# Editing a minibinder against a Micromonosporaceae response regulatory domain

The target is a response regulatory domain-containing protein from Micromonosporaceae. The surface the binder covers centers on a beta strand, with a helix on either side and loops linking them. It mixes hydrophobic side chains with a few charged ones and offers exposed backbone for hydrogen bonding.

Target sequence: MASRPRPLWYPAIAVTASSRIRQEVEQIEQQAGCDIDVTDSLPESRKSARRRPMIIIGTDLVGRVRKPLYCGGIVVVAALDPDDRRAIDHATRINAPHIVALPNGRQWLAAKLLQLMDSR

Starting binder sequence: SEEEAREIAEDLAAFLRRVSKRPEEIRVSSGRVRDYYYIRAVIPGMDVILIFKDVNLGERAARELAREIEEIRRERAR

The two are predicted to dock like this:
């Protein structure tokens, strides 16, 4: 495998096709001072998952995940409607221990991301 | 059990209210979906659900969340 030294840490990745969740991710980037890659492709997200400090998956796509997402860091489900019990059910299927409700949970997610980026 | 999850949530709520300038804005709830328990903590700037099957893991996660909330509040109070 041809390689050169790569950064020890990749940015977090957000997996969503929702424009509202993308807007929230942009706010989180600004608040944390950290880049977050965005994709609407589950296969693309899986290719790099083990090198990511965080995967943020939107409730618009979480129901389509058939297998747990194996992240190098943590998996967080992002919900615009956290009272929807289907979001909790989907999070359990993929072993995601956190759901963050947006926009209200933005500060927690930004702080958590910065914490993970600083400790790597 | 569901009762243990509720006790963890009540302990978390009591802690958050003790350290908060606006304890009336803090809401913590718990429940169950299938074989999992959840705890939702709602305060300004934070709305996070913890999901766990093992009560010991749930208690550790709740303690970690409490620390994270306290850290965020200290930085904002600076």
């Amino acid at each position: 495998m041809a390689s050169r030294p790569r950064p020890l840490w990749y940015p977090a990745i957000a997996v969503t096709a929702s424009s509202r969740i993308r807007q929230e991710v942009e706010q989180i980037e600004q608040q944390a001072g950290c880049d977050i890659d965005v994709t609407d492709s589950l296969p693309e997200s899986r290719k790099s998952a083990r090198r990511r400090p965080m995967i943020i998956i939107g409730t618009d796509l979480v129901g389509r995940v058939r297998k747990p997402l194996y992240c190098g860091g943590i998996v967080v489900v992002a919900a615009l409607d956290p009272d929807d019990r289907r979001a909790i059910d989907h999070a359990t299927r993929i072993n995601a221990p956190h759901i963050v409700a947006l926009p209200n949970g933005r500060q927690w997610l930004a702080a958590k991301l910065l914490q993970l980026m600083d400790s790597r | 059990s569901e009762e243990e999850a509720r006790e963890i949530a009540e302990d978390l709520a009591a802690f958050l209210r003790r350290v908060s300038k606006r304890p009336e804005e803090i809401r913590v709830s718990s429940g169950r979906v299938r074989d999992y328990y959840y705890i939702r903590a709602v305060i300004p700037g934070m709305d996070v659900i913890l999901i766990f099957k093992d009560v010991n893991l749930g208690e550790r996660a709740a303690r970690e969340l409490a620390r994270e909330i306290e850290e965020i509040r200290r930085e904002r109070a600076r």

The binder's third strand pairs with the target strand around Ile99 and Ala101. Its first two strands reach the target's Ile88, Asp89 and Thr92, while its second helix lies against the target's Trp108 and Lys112. The binder has 78 residues, so any higher residue number belongs to the target.

All structures and outcomes here come from computation, and none from measurement. Each mutant is built on and compared with the baseline, the best design so far.

## Leu65Val

Leu65, in the binder's second helix, rests against target Trp108. With valine in its place, the mutant ranks about level with the baseline, which stays. The shorter side chain makes no steady target contact, suggesting that this particular touch on the tryptophan is dispensable.

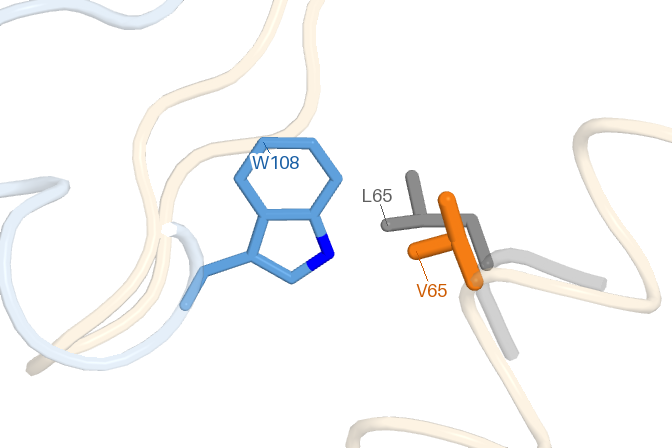
Leu65Val beside target Trp108, with the old side chain in gray, the new one in orange and target residues in blue. Each close-up shows one of several predicted models, with close polar atoms joined by dashes; only those that persist from model to model count as bonds in the text.

## Leu65Pro

The same Trp108-facing leucine now becomes proline. This mutant scores below the baseline and is dropped. Position 65 again loses contact, but so do the Glu68–Lys112 salt bridge and the Ile72–Ala111 packing. Since valine is tolerated, the likely cause is proline distorting the helix that presents those side chains.

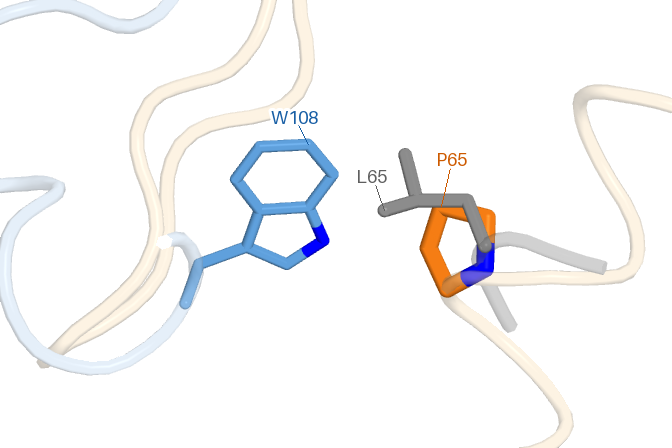
Leu65Pro near target Trp108.

## Arg34Met + Arg40Val

Binder Arg34, in a loop, forms a salt bridge with Asp89 and a hydrogen bond to Thr92. Arg40, on the second strand, lies against Pro82 and pairs with Asp83. Computed binding goes down sharply, and the edits are discarded. The mutant has no reliably modelled position on the target. Removing both positive partners of the target's aspartates may be responsible, though the two effects cannot be separated.

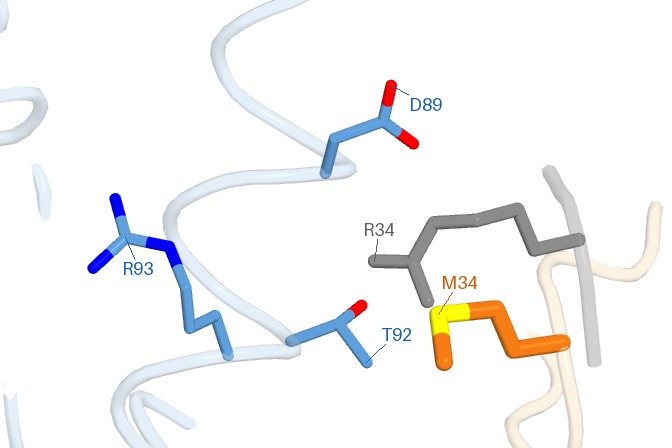
Arg34Met with target Asp89, Thr92 and Arg93.

## Arg34Asp + Tyr38Ile

Arg34, the partner of Asp89 and Thr92, changes along with Tyr38, a second-strand residue touching target Ile88. The mutant ranks far worse than the baseline. Ile38 still meets Ile88, and binder Ile51 picks up Thr92, but Asp34 holds no lasting contact. Placing a negative charge near Asp89 is the likelier problem, although neither edit is tested alone.

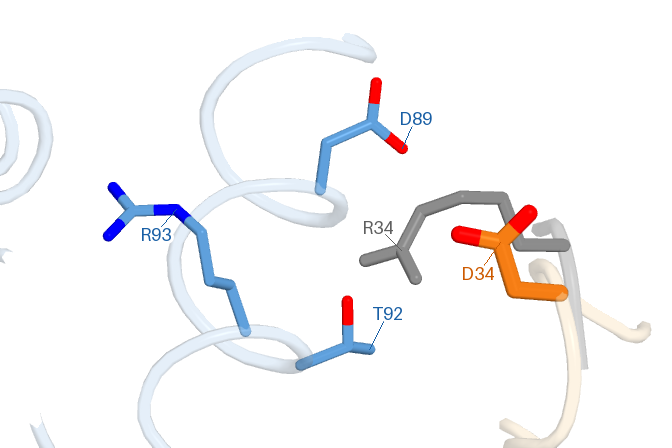
Arg34Asp with target Asp89, Thr92 and Arg93.

## Tyr36Ala + Gly45Gln

Tyr36, on the binder's second strand, covers Thr92, while the loop residue Gly45 skims the target from Asn104 to Trp108. Computed binding is essentially unchanged, as is the baseline. Ala36 only grazes Thr92, and Gln45 brushes Asn104 and Gln107. Binder Ile51 and Arg34 now pack against Thr92, the latter losing its hydrogen bond, and Lys53 hydrogen-bonds to Asn95. These adjustments may offset the missing ring.

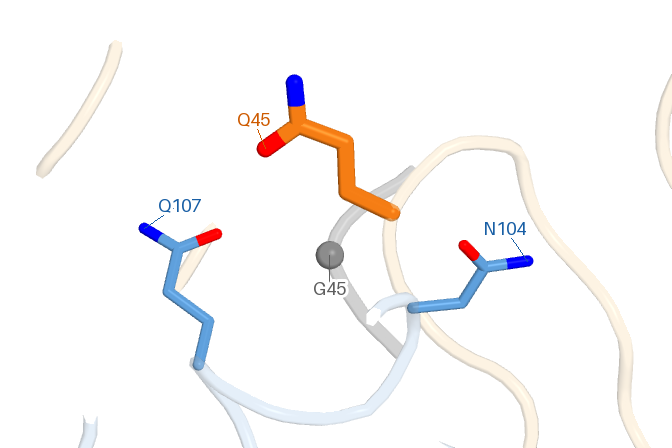
Gly45Gln near target Asn104 and Gln107.

## Pro44Ser + Gly45Asp

Both edits fall in the loop before the binder's third strand, where Pro44 has no steady target contact and Gly45 only light ones. The mutant scores about even with the baseline and is not kept. Ser44 stays clear of the target, Asp45 grazes Asn104 and Gln107, and binder Ile72 gains contact with Trp108. Neither new side chain appears to find a useful partner.

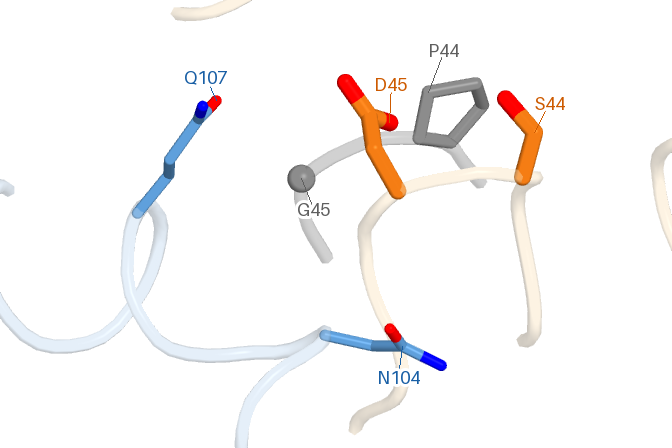
Gly45Asp and Pro44Ser near target Asn104 and Gln107.

## Ile51Pro

Ile51, on the binder's third strand, nestles against Ile88, Pro97 and Ile99 and shares a backbone hydrogen bond with Pro97. The edit is predicted to destabilize the complex. Proline touches this patch only faintly and the backbone bond disappears, as do polar links to Thr92, Gln107 and Lys112. Lacking both an amide hydrogen and isoleucine's reach, it probably costs more than new packing on His98 and Lys112 repays.

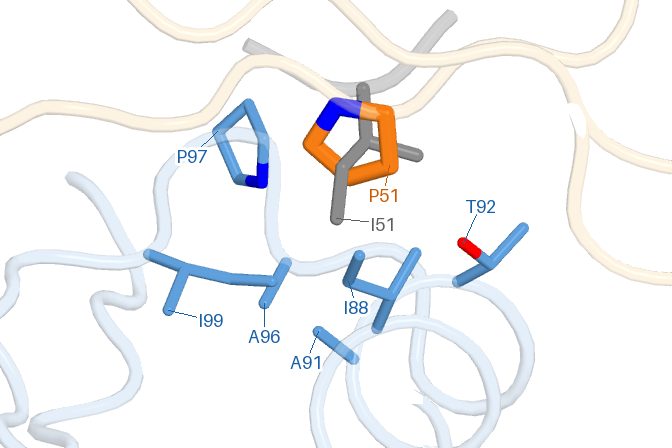
Ile51Pro among target residues including Ile88, Pro97 and Ile99.

## Tyr36Ile

The tyrosine over target Thr92 now changes alone. The mutant ranks neither better nor worse, so the tyrosine stays. Isoleucine preserves the Thr92 contact and binder Ile72 gains Trp108, while the Arg34–Thr92 and Arg76–Gln107 hydrogen bonds go. An aromatic ring seems unnecessary here.

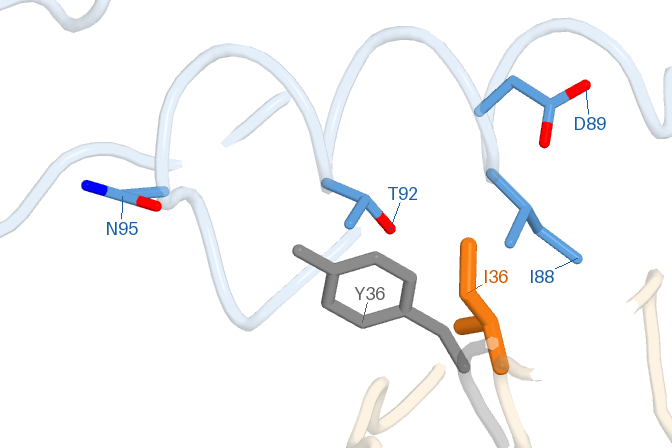
Tyr36Ile with target Ile88, Asp89, Thr92 and Asn95.

## Arg76Thr

Near the end of the binder's second helix, Arg76 hydrogen-bonds to target Gln107. Computed binding holds steady with threonine, and the baseline stands. Thr76 scarcely reaches Gln107, while Ile72 adds contact with Trp108. The lost bond probably contributes little, as is common where water can take over.

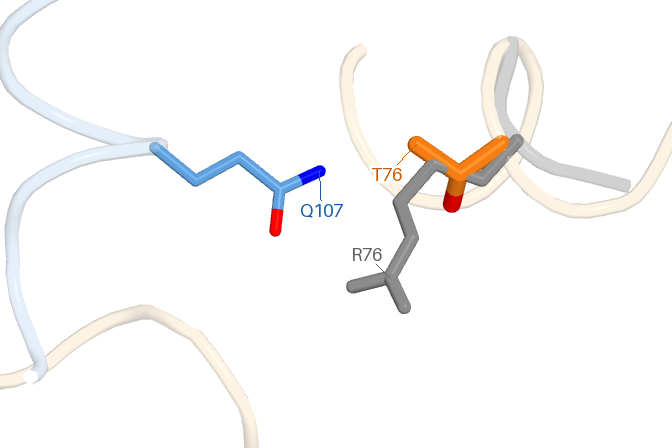
Arg76Thr near target Gln107.

## Ala61Met

Ala61 lies in the binder's second helix and makes no consistent contact with the target. The methionine mutant scores above the baseline and replaces it. Met61 packs against target Pro97. Its long, flexible side chain likely spans a gap that alanine cannot, burying more nonpolar surface beside the paired strands.

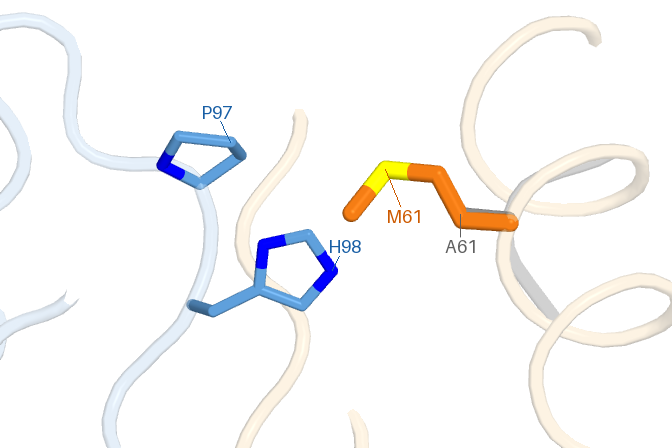
Ala61Met with target Pro97 and His98.

## Ile49Leu

Binder Ile49, in the third strand, meets target Ile99 through both side-chain packing and a backbone hydrogen bond. With leucine, computed binding goes down, and the edit is left behind. Leu49 retains both interactions and adds Ile88. The binder also gains contacts with Gln107 while losing the Arg34–Thr92 bond, so the contacts offer no clear explanation. Beta-branched isoleucine may simply suit the strand better.

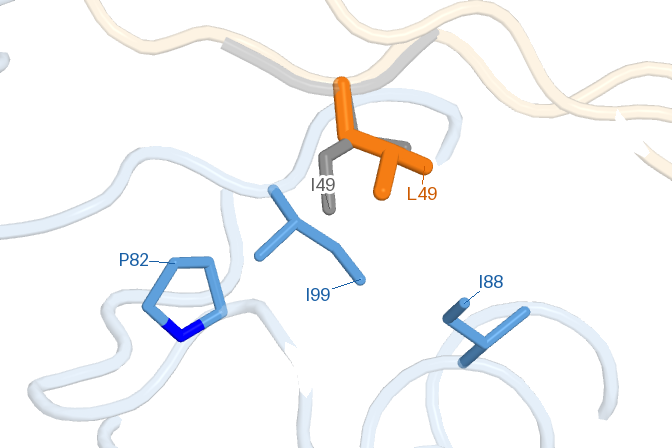
Ile49Leu with target Pro82, Ile88 and Ile99.

## Val33Leu + Tyr36Glu

Val33, on the binder's first strand, touches Ile88, and Tyr36 lies on Thr92. Together the edits rank worse than the baseline. Leu33 contacts Ile88 and Asp89, and Glu36 still meets Thr92, but Arg34 loses its hydrogen bond there. Because position 36 accepts alanine and isoleucine, losing the ring is an unlikely cause. A negative charge near Asp89 or crowding by leucine could be.

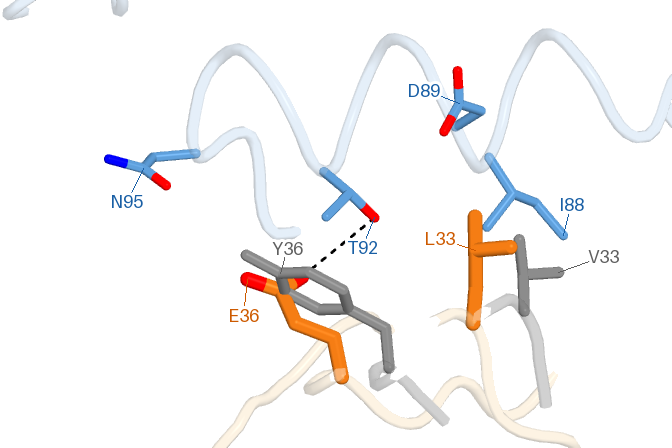
Val33Leu and Tyr36Glu with target Ile88, Asp89, Thr92 and Asn95.

## Gly45Ala

In the current baseline, binder Gly45 makes a backbone hydrogen bond to target Asn104. Adding a methyl group is predicted to destabilize the complex severely, so glycine remains. Ala45 merely brushes Asn104 and Gly105. The Asp47–Asn104 and Ile51–Ile88 contacts vanish, though the second helix gains packing on Gln107 and Trp108. The loop may now favor glycine's flexibility, but glutamine and aspartate are tolerated in the earlier double mutants, leaving the size of this drop unexplained.

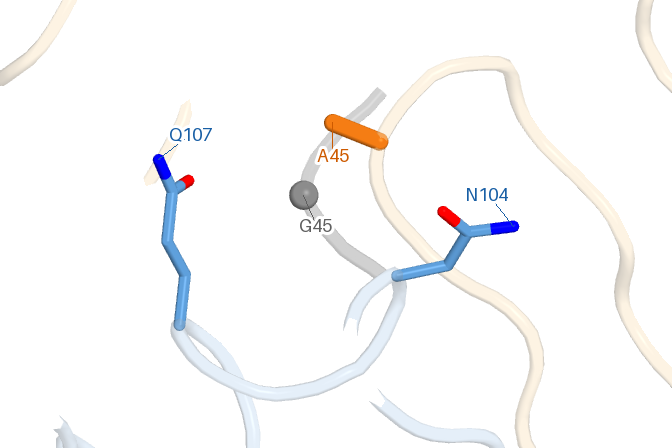
Gly45Ala near target Asn104 and Gln107.

## Ile43Gly + Met46Phe

These binder residues flank the same loop. Ile43 makes a backbone hydrogen bond to Asn104, and Met46 pairs with the Asn104 backbone while leaning on Trp108. The mutant ranks far better and becomes the baseline.

Gly43 has no steady target contact, and Phe46 keeps only the backbone bond. The Arg34–Thr92 bond is lost too. The gains lie in the second helix, where Ile72 now packs against Gln107 and Trp108, and Arg76 against Gln107. Repacking around the loop may let that helix settle closer, but neither edit can be credited alone.

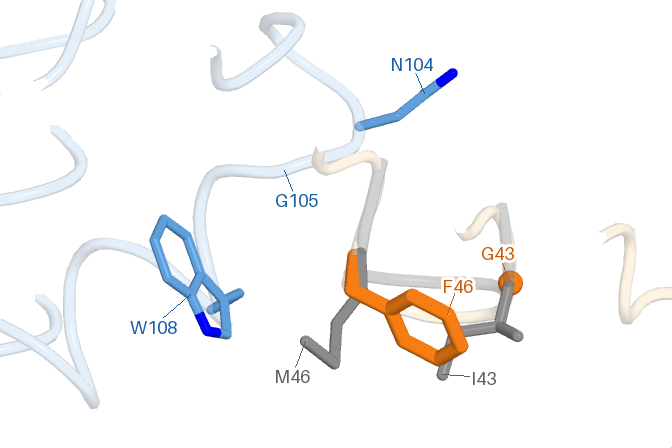
Met46Phe and Ile43Gly with target Asn104, Gly105 and Trp108.

## Ala5Val + Glu59Arg

Ala5 and Glu59 sit in the binder's first and second helices, and neither engages the target. The mutant scores on a par with the baseline and is not carried forward. The new side chains also stay out of contact, which probably explains the flat result, although Gly43 and Phe46 gain backbone hydrogen bonds to Asn104.

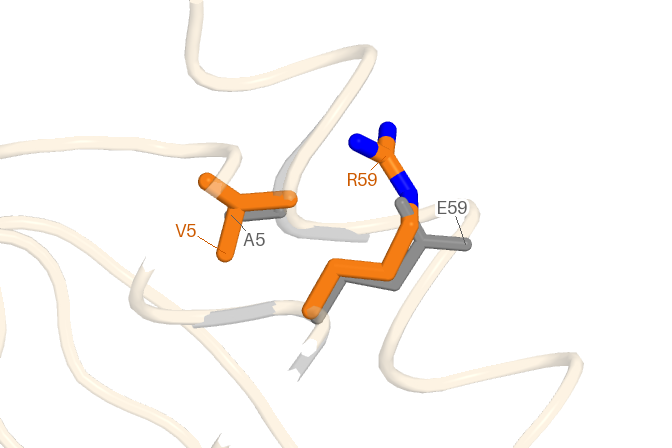
Ala5Val and Glu59Arg, with no target residue close enough to be drawn.

## Asp47Phe

Asp47, on the binder's third strand, shares a backbone hydrogen bond with Ala101 and fits against Ala101 and Asn104. Computed binding goes down steeply, and aspartate stays. Phe47 keeps those contacts and adds Pro82, but the whole binder shifts. Val33 and Tyr38 leave Ile88, Arg40 stops packing on Pro82, and the first helix meets His98, Gln107 and Lys112. The ring is probably too bulky for the original arrangement.

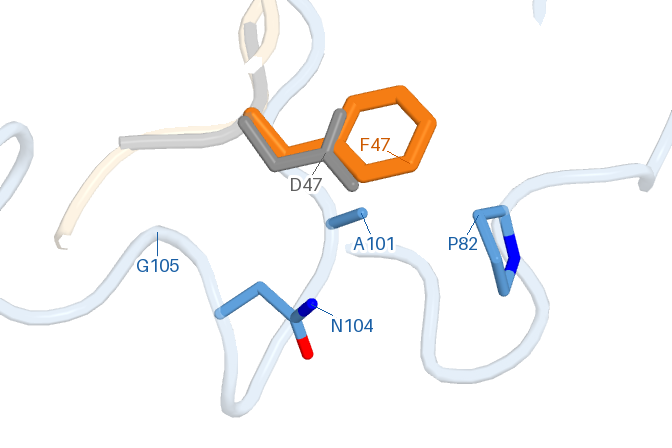
Asp47Phe with target Pro82, Ala101, Asn104 and Gly105.

## Arg40Trp

Binder Arg40 lies along Pro82 and forms a salt bridge with Asp83. Tryptophan leaves the ranking much as it is, and the baseline keeps arginine. Trp40 packs against both residues, so its broad ring may compensate for the lost charge pair. This also points to Arg34Met as the larger problem in Arg34Met + Arg40Val, though valine offers much less surface than tryptophan.

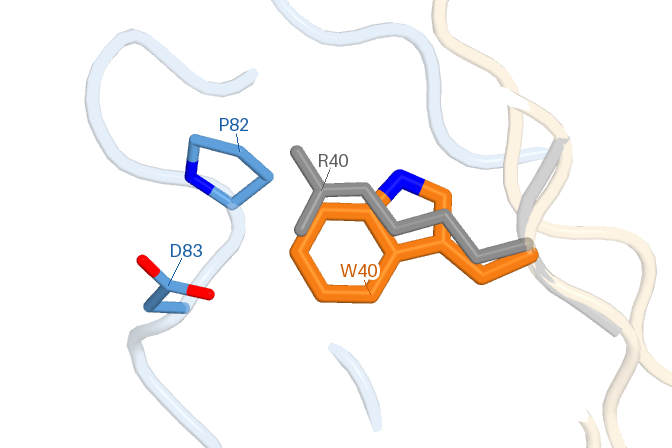
Arg40Trp with target Pro82 and Asp83.

## Val48Phe

Val48 projects from the binder's third strand onto target Trp108. The phenylalanine mutant scores far below the baseline and is set aside. Phe48 loses Trp108 and makes only glancing contact with Ile99 and Val100, while the Arg76–Gln107 hydrogen bond breaks. A space that suits valine likely cannot hold a ring.

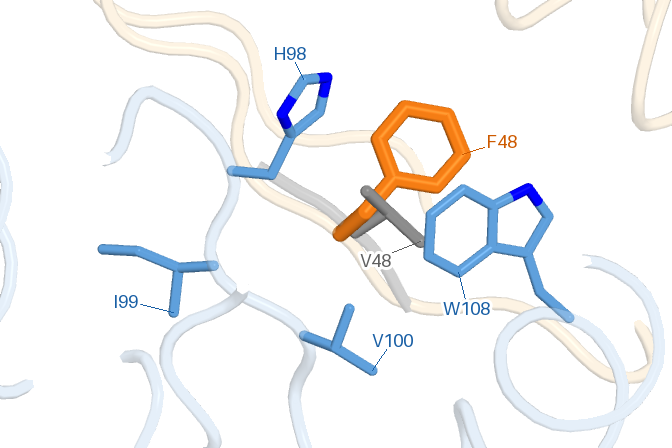
Val48Phe with target His98, Ile99, Val100 and Trp108.

## The final design

The best design carries Ile43Gly + Met46Phe + Ala61Met. It ranks far better than the start, and its interface is predicted with confidence.

Final binder sequence: SEEEAREIAEDLAAFLRRVSKRPEEIRVSSGRVRDYYYIRAVGPGFDVILIFKDVNLGERMARELAREIEEIRRERAR

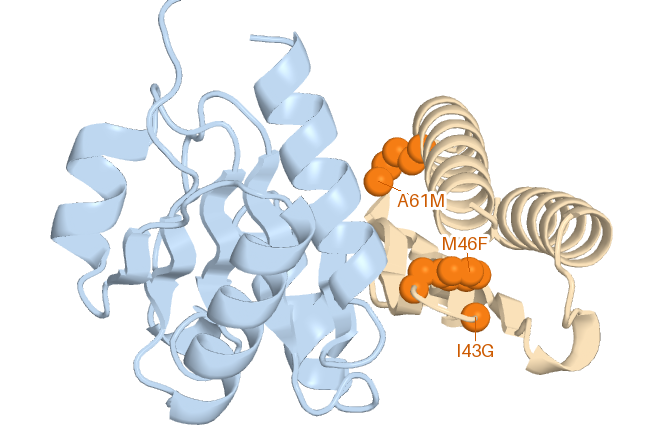
The whole final complex, with the target in pale blue, the binder in pale orange and side chains that differ from the start as orange spheres.

## What this target wants from a binder

The predictions favor an intact strand pairing, with binder positions 46, 47, 49 and 51 bonded to the backbones of target Asn104, Ala101, Ile99 and Pro97. Along it they favor compact Asp47, Val48 against Trp108, and isoleucine at 49 and 51 over the hydrophobic patch around Ile99.

On one flank, they favor positive Arg34 opposite Asp89, an inference from double mutants, with Val33 and Tyr38 covering Ile88. On the other, the preferred model has Gly43 and Phe46 together, Gly45 bonded to the Trp108 backbone, and hydrophobic Ile72 against Gln107, Trp108 and Ala111. The same helix presents Glu64 and Glu68 to Lys112, and a long nonpolar Met61 to Pro97 and His98. Positions 36, 40, 65 and 76 accept some substitutions with little computed change.

The models argue against proline in the pairing strand or contacting helix, bulky rings at 47 or 48, leucine at 49, alanine at 45 and, more tentatively, acidic side chains near target Asp89.